The target is a bacterial GAF domain-containing protein: MRWNMDYERIIFNIKLQLHKESDKLANLCNSIAFIKELPDVSWAGVYLERDGELILGPFQGKAACNRIKVGSGVCGTAFKEGRTLVVPDVEKFPGHIACDSMSRSEIVVPIICNDKKIGVLDLDSYSLNRFNEFDKENLEEIVRLLIESNVF

The starting design is an 85-residue minibinder: SNDTPEEKEEKLQMKQQLLFELMAKLQQKTEEAMANGKDKKFAFKVIKKHLKKMEKLMDESSELSLEEVEQKVKEIFEQFEKDLQ

The site is mostly helical. It combines the target's hydrophobic M5, F12, L16 and F34 with charged E8, R9 and K15, and extends into a loop bearing H19, K20 and E21. The starting binder meets it with Q16, L19, F20, M23 and Q27 on helix 1, and F44, I47, L51, M54, E55 and M58 on helix 2. All structures and binding outcomes here are computed predictions, untested by experiment. Each variant is made from and compared with the working design, meaning the best design up to that point.

S61→T changes a helix 2 serine that only grazes target H19. Binding holds steady, per the model, and serine is retained. Threonine makes the same marginal contact, so its extra methyl group probably finds little to pack against.

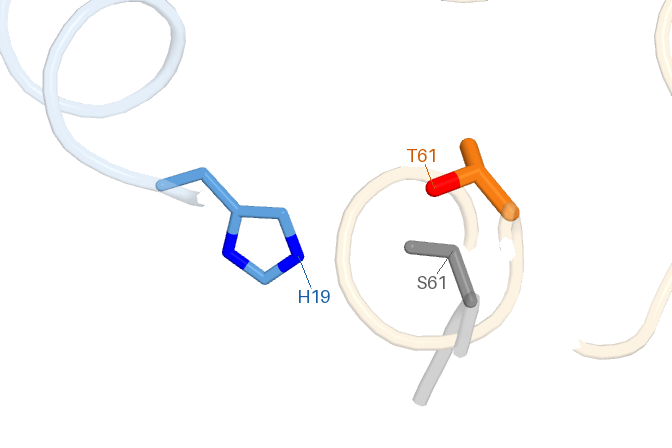
S61→T beside target H19, with the old side chain in gray, the new one in orange and the target in blue. The close-ups each come from a single predicted structure, whose polar contacts are dashed; a bond that most other predictions lack is treated as absent in the text.

Q16→K replaces a helix 1 glutamine that rests against target L16 and K20. With this mutation, the working design is predicted to be far outperformed, and the variant takes its place. The lysine lies against target L16 and H19 and hydrogen-bonds to the backbone of L16, Q17 and H19. Elsewhere, binder Q27 gains a hydrogen bond to target D6, and binder E9 comes near the like-charged target E21. The likely source of the gain is the lysine's ammonium group, which suits the backbone carbonyls left exposed where a helix gives way to a loop.

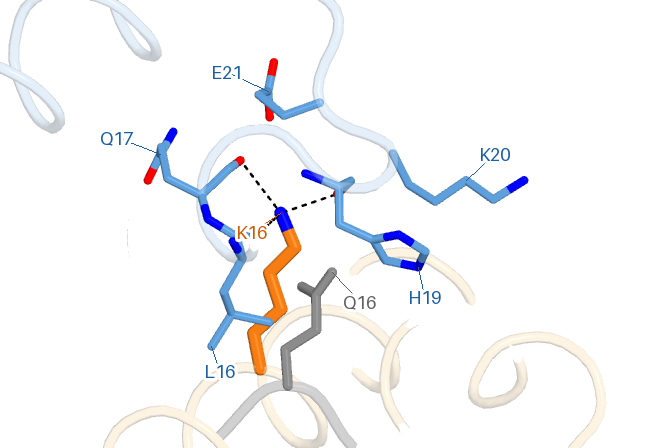
Q16→K with target L16, Q17, H19, K20 and E21.

Q27→E puts a charge on helix 1, where glutamine contacts target M5 and R9 and hydrogen-bonds to D6 and R9. The variant is expected to bind on par with the working design, so Q27 stays. Glutamate keeps the packing and forms a salt bridge with target R9, but also sits close to the negative D6. Attraction and repulsion may roughly cancel.

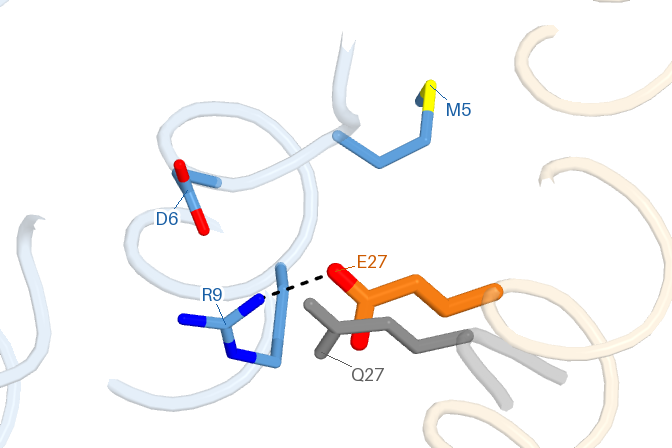
Q27→E with target M5, D6 and R9.

K41→I exchanges a helix 2 lysine that leans on target M1. The mutation seems not to matter for predicted binding and is not kept. Isoleucine has no consistent contact with the target, which suggests that the contact with M1 contributes little.

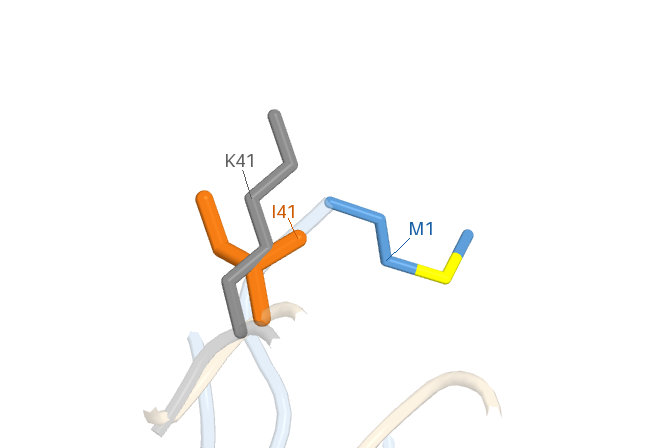
K41→I with target M1.

L19→G removes a helix 1 side chain that packs against target L16. Modelled binding drops, and leucine is retained. Glycine only brushes target F12 and L16. Binder L12 also loses its packing against target K20, binder Q27 its packing against target R9, and binder K48 its salt bridge with target E8. Glycine probably leaves a gap in the hydrophobic interface, and its flexibility may loosen the helix.

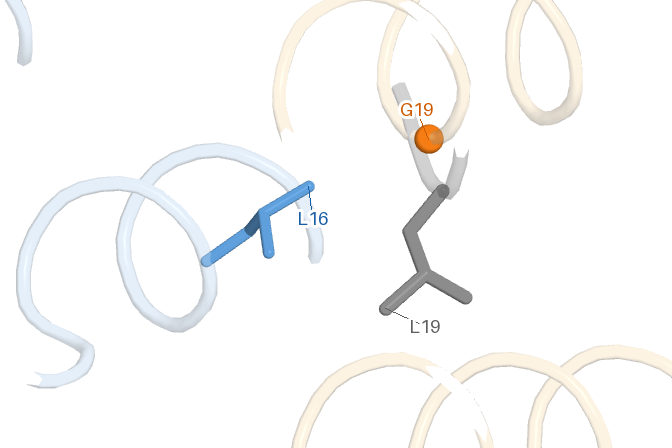
L19→G with target L16.

F20→W enlarges a helix 1 ring that sits against target N13, L16 and F34. The working design is predicted to remain by far the better binder. Tryptophan keeps these partners and adds target Q17, but the hydrogen bond from binder Q27 to target D6 disappears, and binder K48 trades its salt bridge with target E8 for contact with W3. The bulkier ring may shift the binder enough to disturb distant polar pairs.

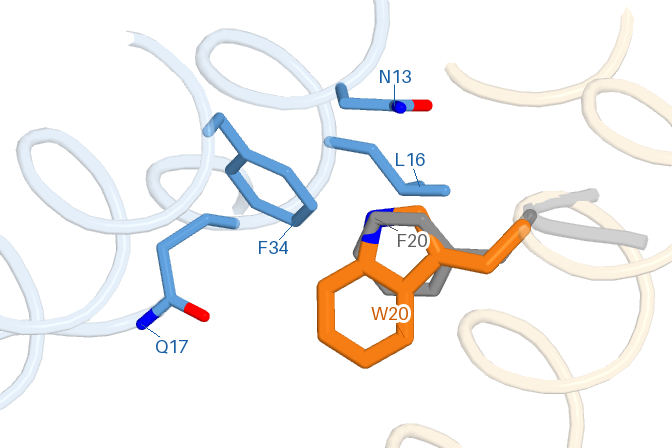
F20→W with target N13, L16, Q17 and F34.

K16→L substitutes a hydrophobic residue for the lysine that bonds to the backbone of target L16, Q17 and H19. In predicted binding, the variant is far inferior to the working design. Leucine packs against target L16, H19 and K20, but its side chain cannot donate hydrogen bonds. New contacts elsewhere, including a bond from binder Q13 to the backbone of target K20, apparently do not make up for those of the lysine.

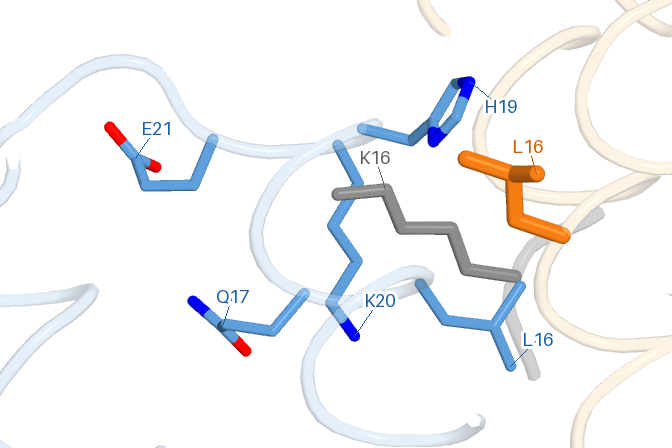
K16→L with target L16, Q17, H19, K20 and E21.

E55→Y replaces a helix 2 glutamate that lies against target F12 and forms a salt bridge with K15. The mutation seems to hurt predicted binding severely. The variant cannot be placed reliably on the target, so there are no new contacts to interpret. Loss of the charge pair is a plausible cause, perhaps compounded by the bulk of the ring.

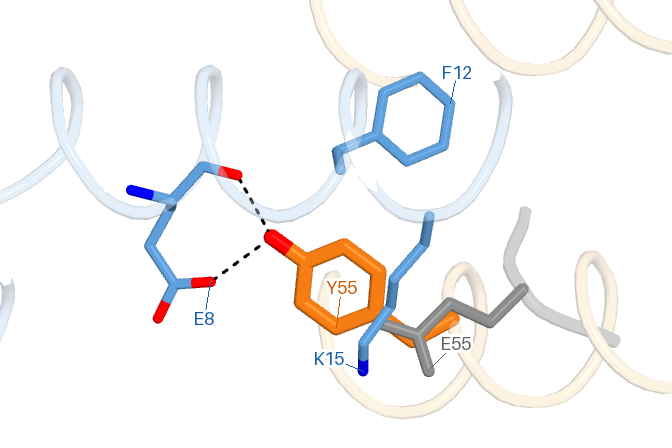
E55→Y with target E8, F12 and K15.

E55→K reverses the charge of the same glutamate, next to target F12 and K15. Binding drops sharply, per the model. This variant also lacks a dependable bound structure, but on chemical grounds a lysine here would repel target K15, which the glutamate attracts.

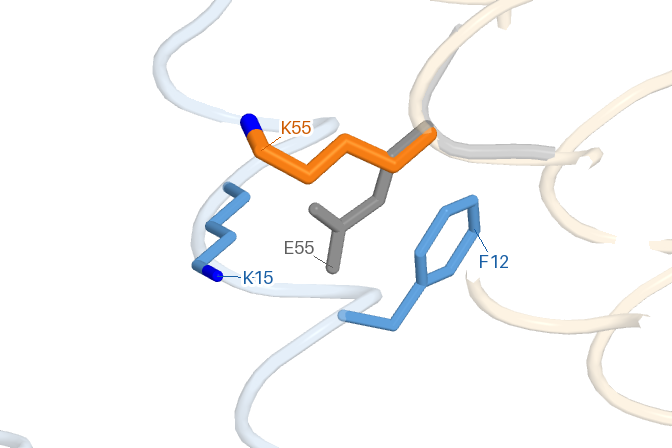
E55→K, laid onto the earlier design's pose, with target F12 and K15.

K16→W puts a large aromatic residue in place of the lysine that engages the target backbone at L16, Q17 and H19. The working design is expected to stay well ahead as a binder. Tryptophan packs against target L16 and K20 and keeps a backbone hydrogen bond only to L16, while binder F20 loses contact with that residue. Together with glutamine and leucine, this suggests that the position rewards a charged donor able to reach several carbonyls more than it rewards packing.

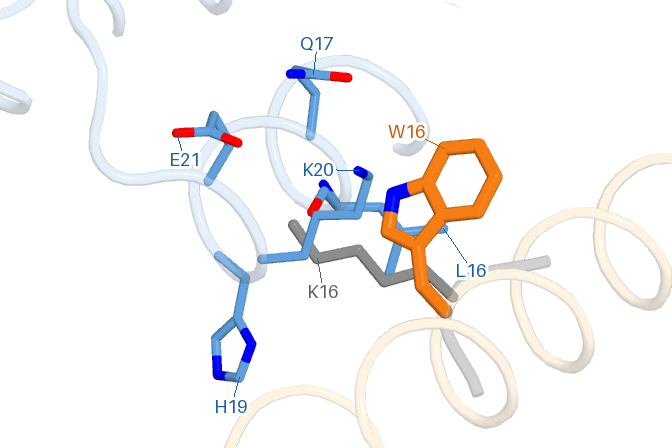
K16→W with target L16, Q17, H19, K20 and E21.

E55→Q neutralizes the glutamate that contacts target F12 and K15 while nearly preserving its shape. The variant is modelled as inferior to the working design in binding, so E55 remains. Glutamine makes only faint contact with either partner, and binder K48 and L51 both lose hold of target E8. Because the shape changes so little, the negative charge is probably what matters, consistent with the tyrosine and lysine variants.

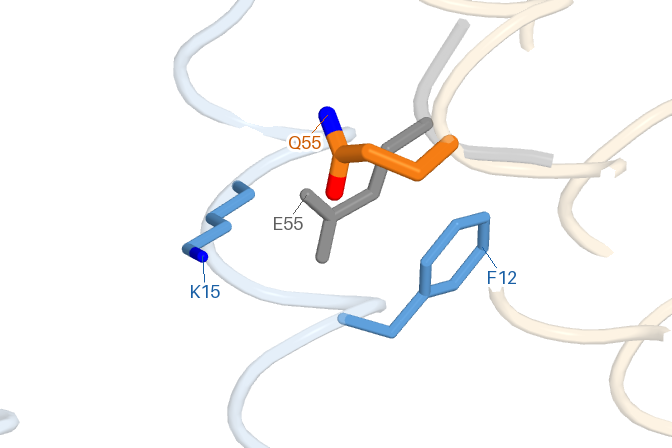
E55→Q with target F12 and K15.

I47→F places a ring on helix 2, where isoleucine touches target M5. The mutation seems to help predicted binding, and the variant, now Q16→K/I47→F, becomes the working design. Phenylalanine reaches both M5 and E8 of the target, and binder M34 and F44 also close in on M5. The larger side chain likely completes a hydrophobic cluster around this methionine.

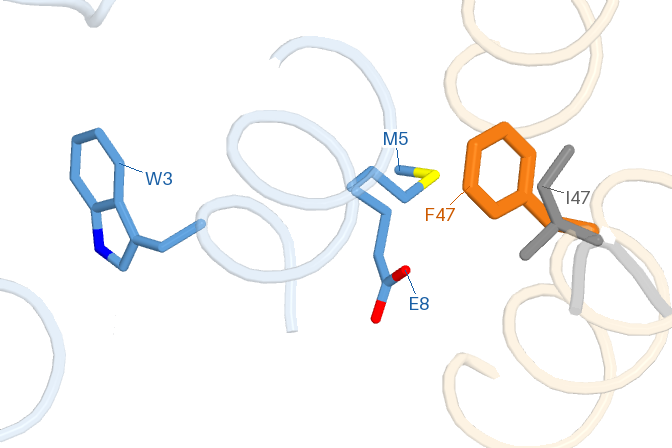
I47→F with target W3, M5 and E8.

L51→F introduces a ring one turn further along helix 2, where leucine packs against target E8 and F12. Computed binding falls, and leucine is kept. Phenylalanine has the same partners, but binder F44 loses contact with target E8, and binder K16 loses its bond to the backbone of target L16. Leucine may already fill this space, so that added volume displaces other contacts.

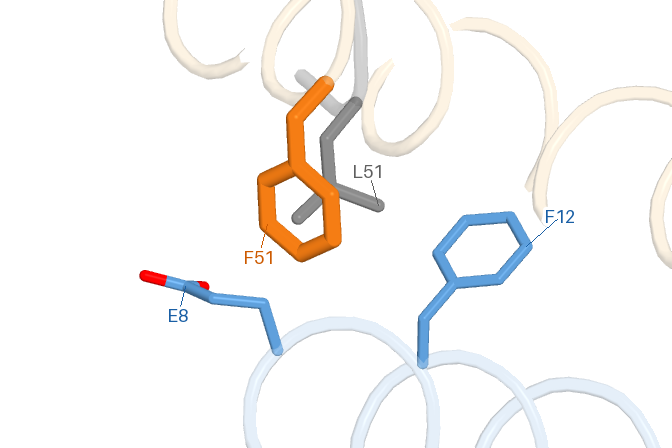
L51→F with target E8 and F12.

K40→R alters a helix 2 lysine that has no persistent contact with the target. The working design is predicted to be matched as a binder and is left unchanged. Arginine just skims target W3, probably too lightly to count.

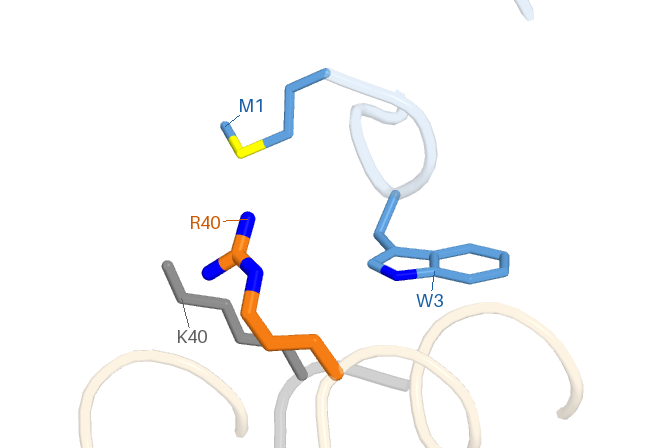
K40→R with target M1 and W3.

M58→F replaces a helix 2 methionine that packs against target K15, L16 and H19 and has a backbone hydrogen bond to H19. The mutation is expected to make the binder inferior to the working design. The ring contacts target F12, L16 and H19, but the K15 contact and the hydrogen bond are gone, and binder F44 and F47 separate from target E8. A rigid ring presumably follows this surface less well than a flexible chain.

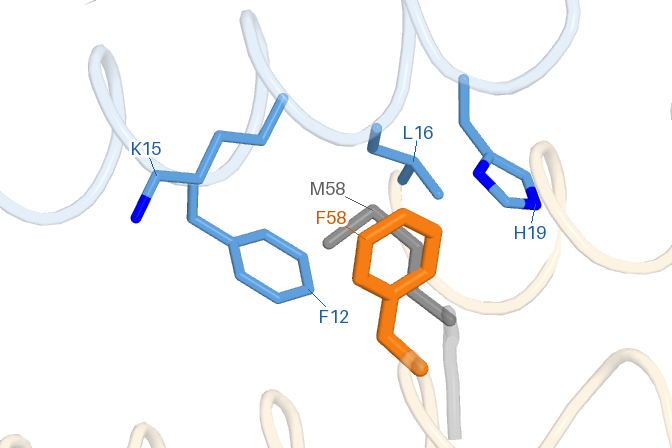
M58→F with target F12, K15, L16 and H19.

F20→L puts a smaller, aliphatic side chain where phenylalanine meets target N13, L16 and F34. The change seems to make no difference to modelled binding, and F20 is retained. Leucine keeps the same partners. Read alongside the tryptophan variant, this suggests that the position needs moderate hydrophobic bulk, with or without a ring.

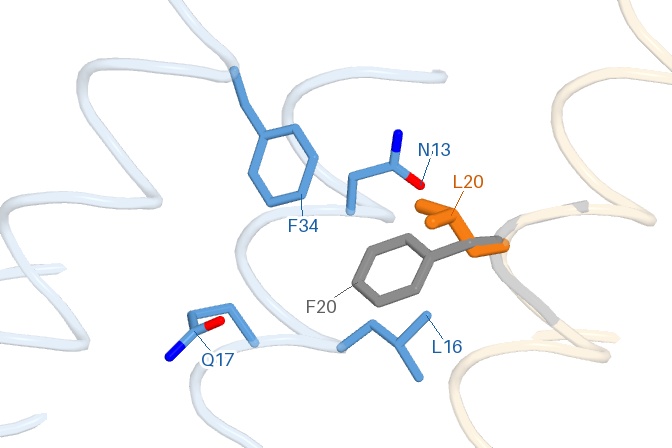
F20→L with target N13, L16, Q17 and F34.

M58→Q swaps the methionine lying across target K15, L16 and H19 for a polar residue of similar length. Binding declines, per the model, and methionine stays. Glutamine still touches target L16 and H19 but loses the K15 contact and the backbone hydrogen bond, and the salt bridge from binder E55 to target K15 breaks. Both replacements at position 58 give up the same local contacts, so methionine may serve by combining flexibility with a nonpolar surface.

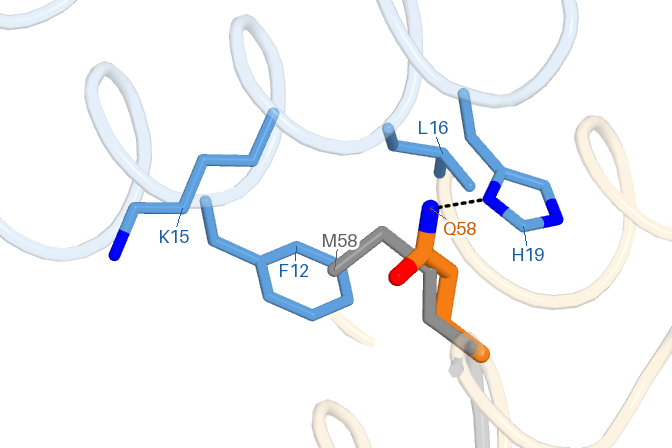
M58→Q with target F12, K15, L16 and H19.

D59→Y changes a helix 2 aspartate that scarcely reaches target H19. Predicted binding is on par with the working design, and the mutation is not adopted. Tyrosine makes only glancing contact with target K15 and H19, so the position probably lies too far toward the rim for the ring to be buried.

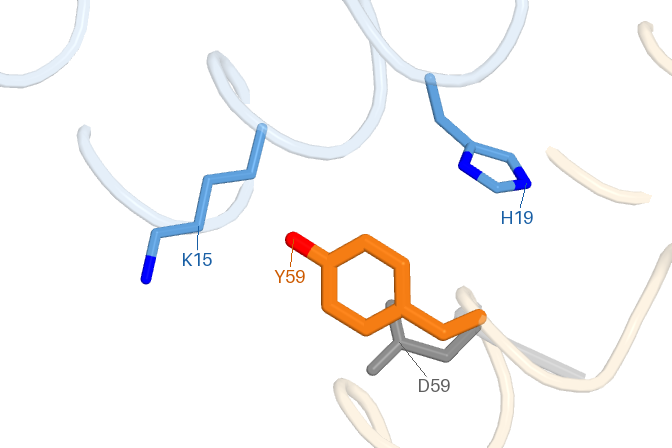
D59→Y with target K15 and H19.

The best design overall is Q16→K/I47→F, which has a confidently modelled interface and is predicted to bind far better than the start: SNDTPEEKEEKLQMKKQLLFELMAKLQQKTEEAMANGKDKKFAFKVFKKHLKKMEKLMDESSELSLEEVEQKVKEIFEQFEKDLQ

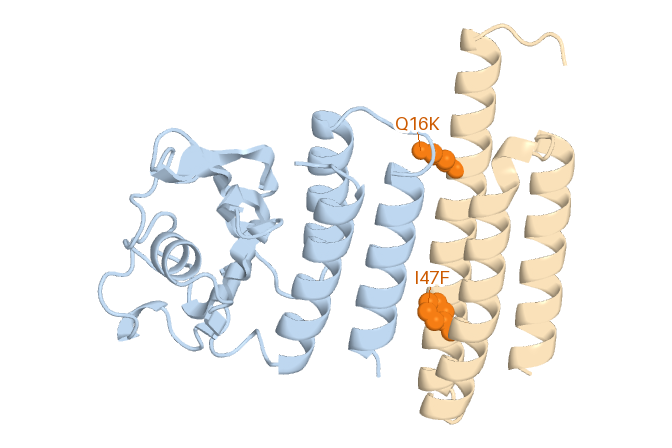
The final complex, with the target in pale blue, the binder in pale orange and the side chains of Q16→K/I47→F as orange spheres.

The predictions favor a binder whose two contacting helices cover the target's hydrophobic residues and place charges precisely beside them. Lysine is preferred at binder position 16, where it bonds to the backbone of target L16, Q17 and H19, and glutamate at 55, where it pairs with target K15. Among the binder's nonpolar positions, the models favor phenylalanine at 47 against target M5 and E8, leucine at 19 and 51 around target F12, and methionine at 58 across target K15, L16 and H19. Position 20 accepts phenylalanine or leucine, and position 27 glutamine or glutamate.

The predictions disfavor removing the charge at binder position 16 or 55, cutting position 19 back to glycine, enlarging 20 to tryptophan or 51 to phenylalanine, and putting phenylalanine or glutamine at 58. The mutations tried at the binder's peripheral positions 40, 41, 59 and 61 leave expected binding about where it was.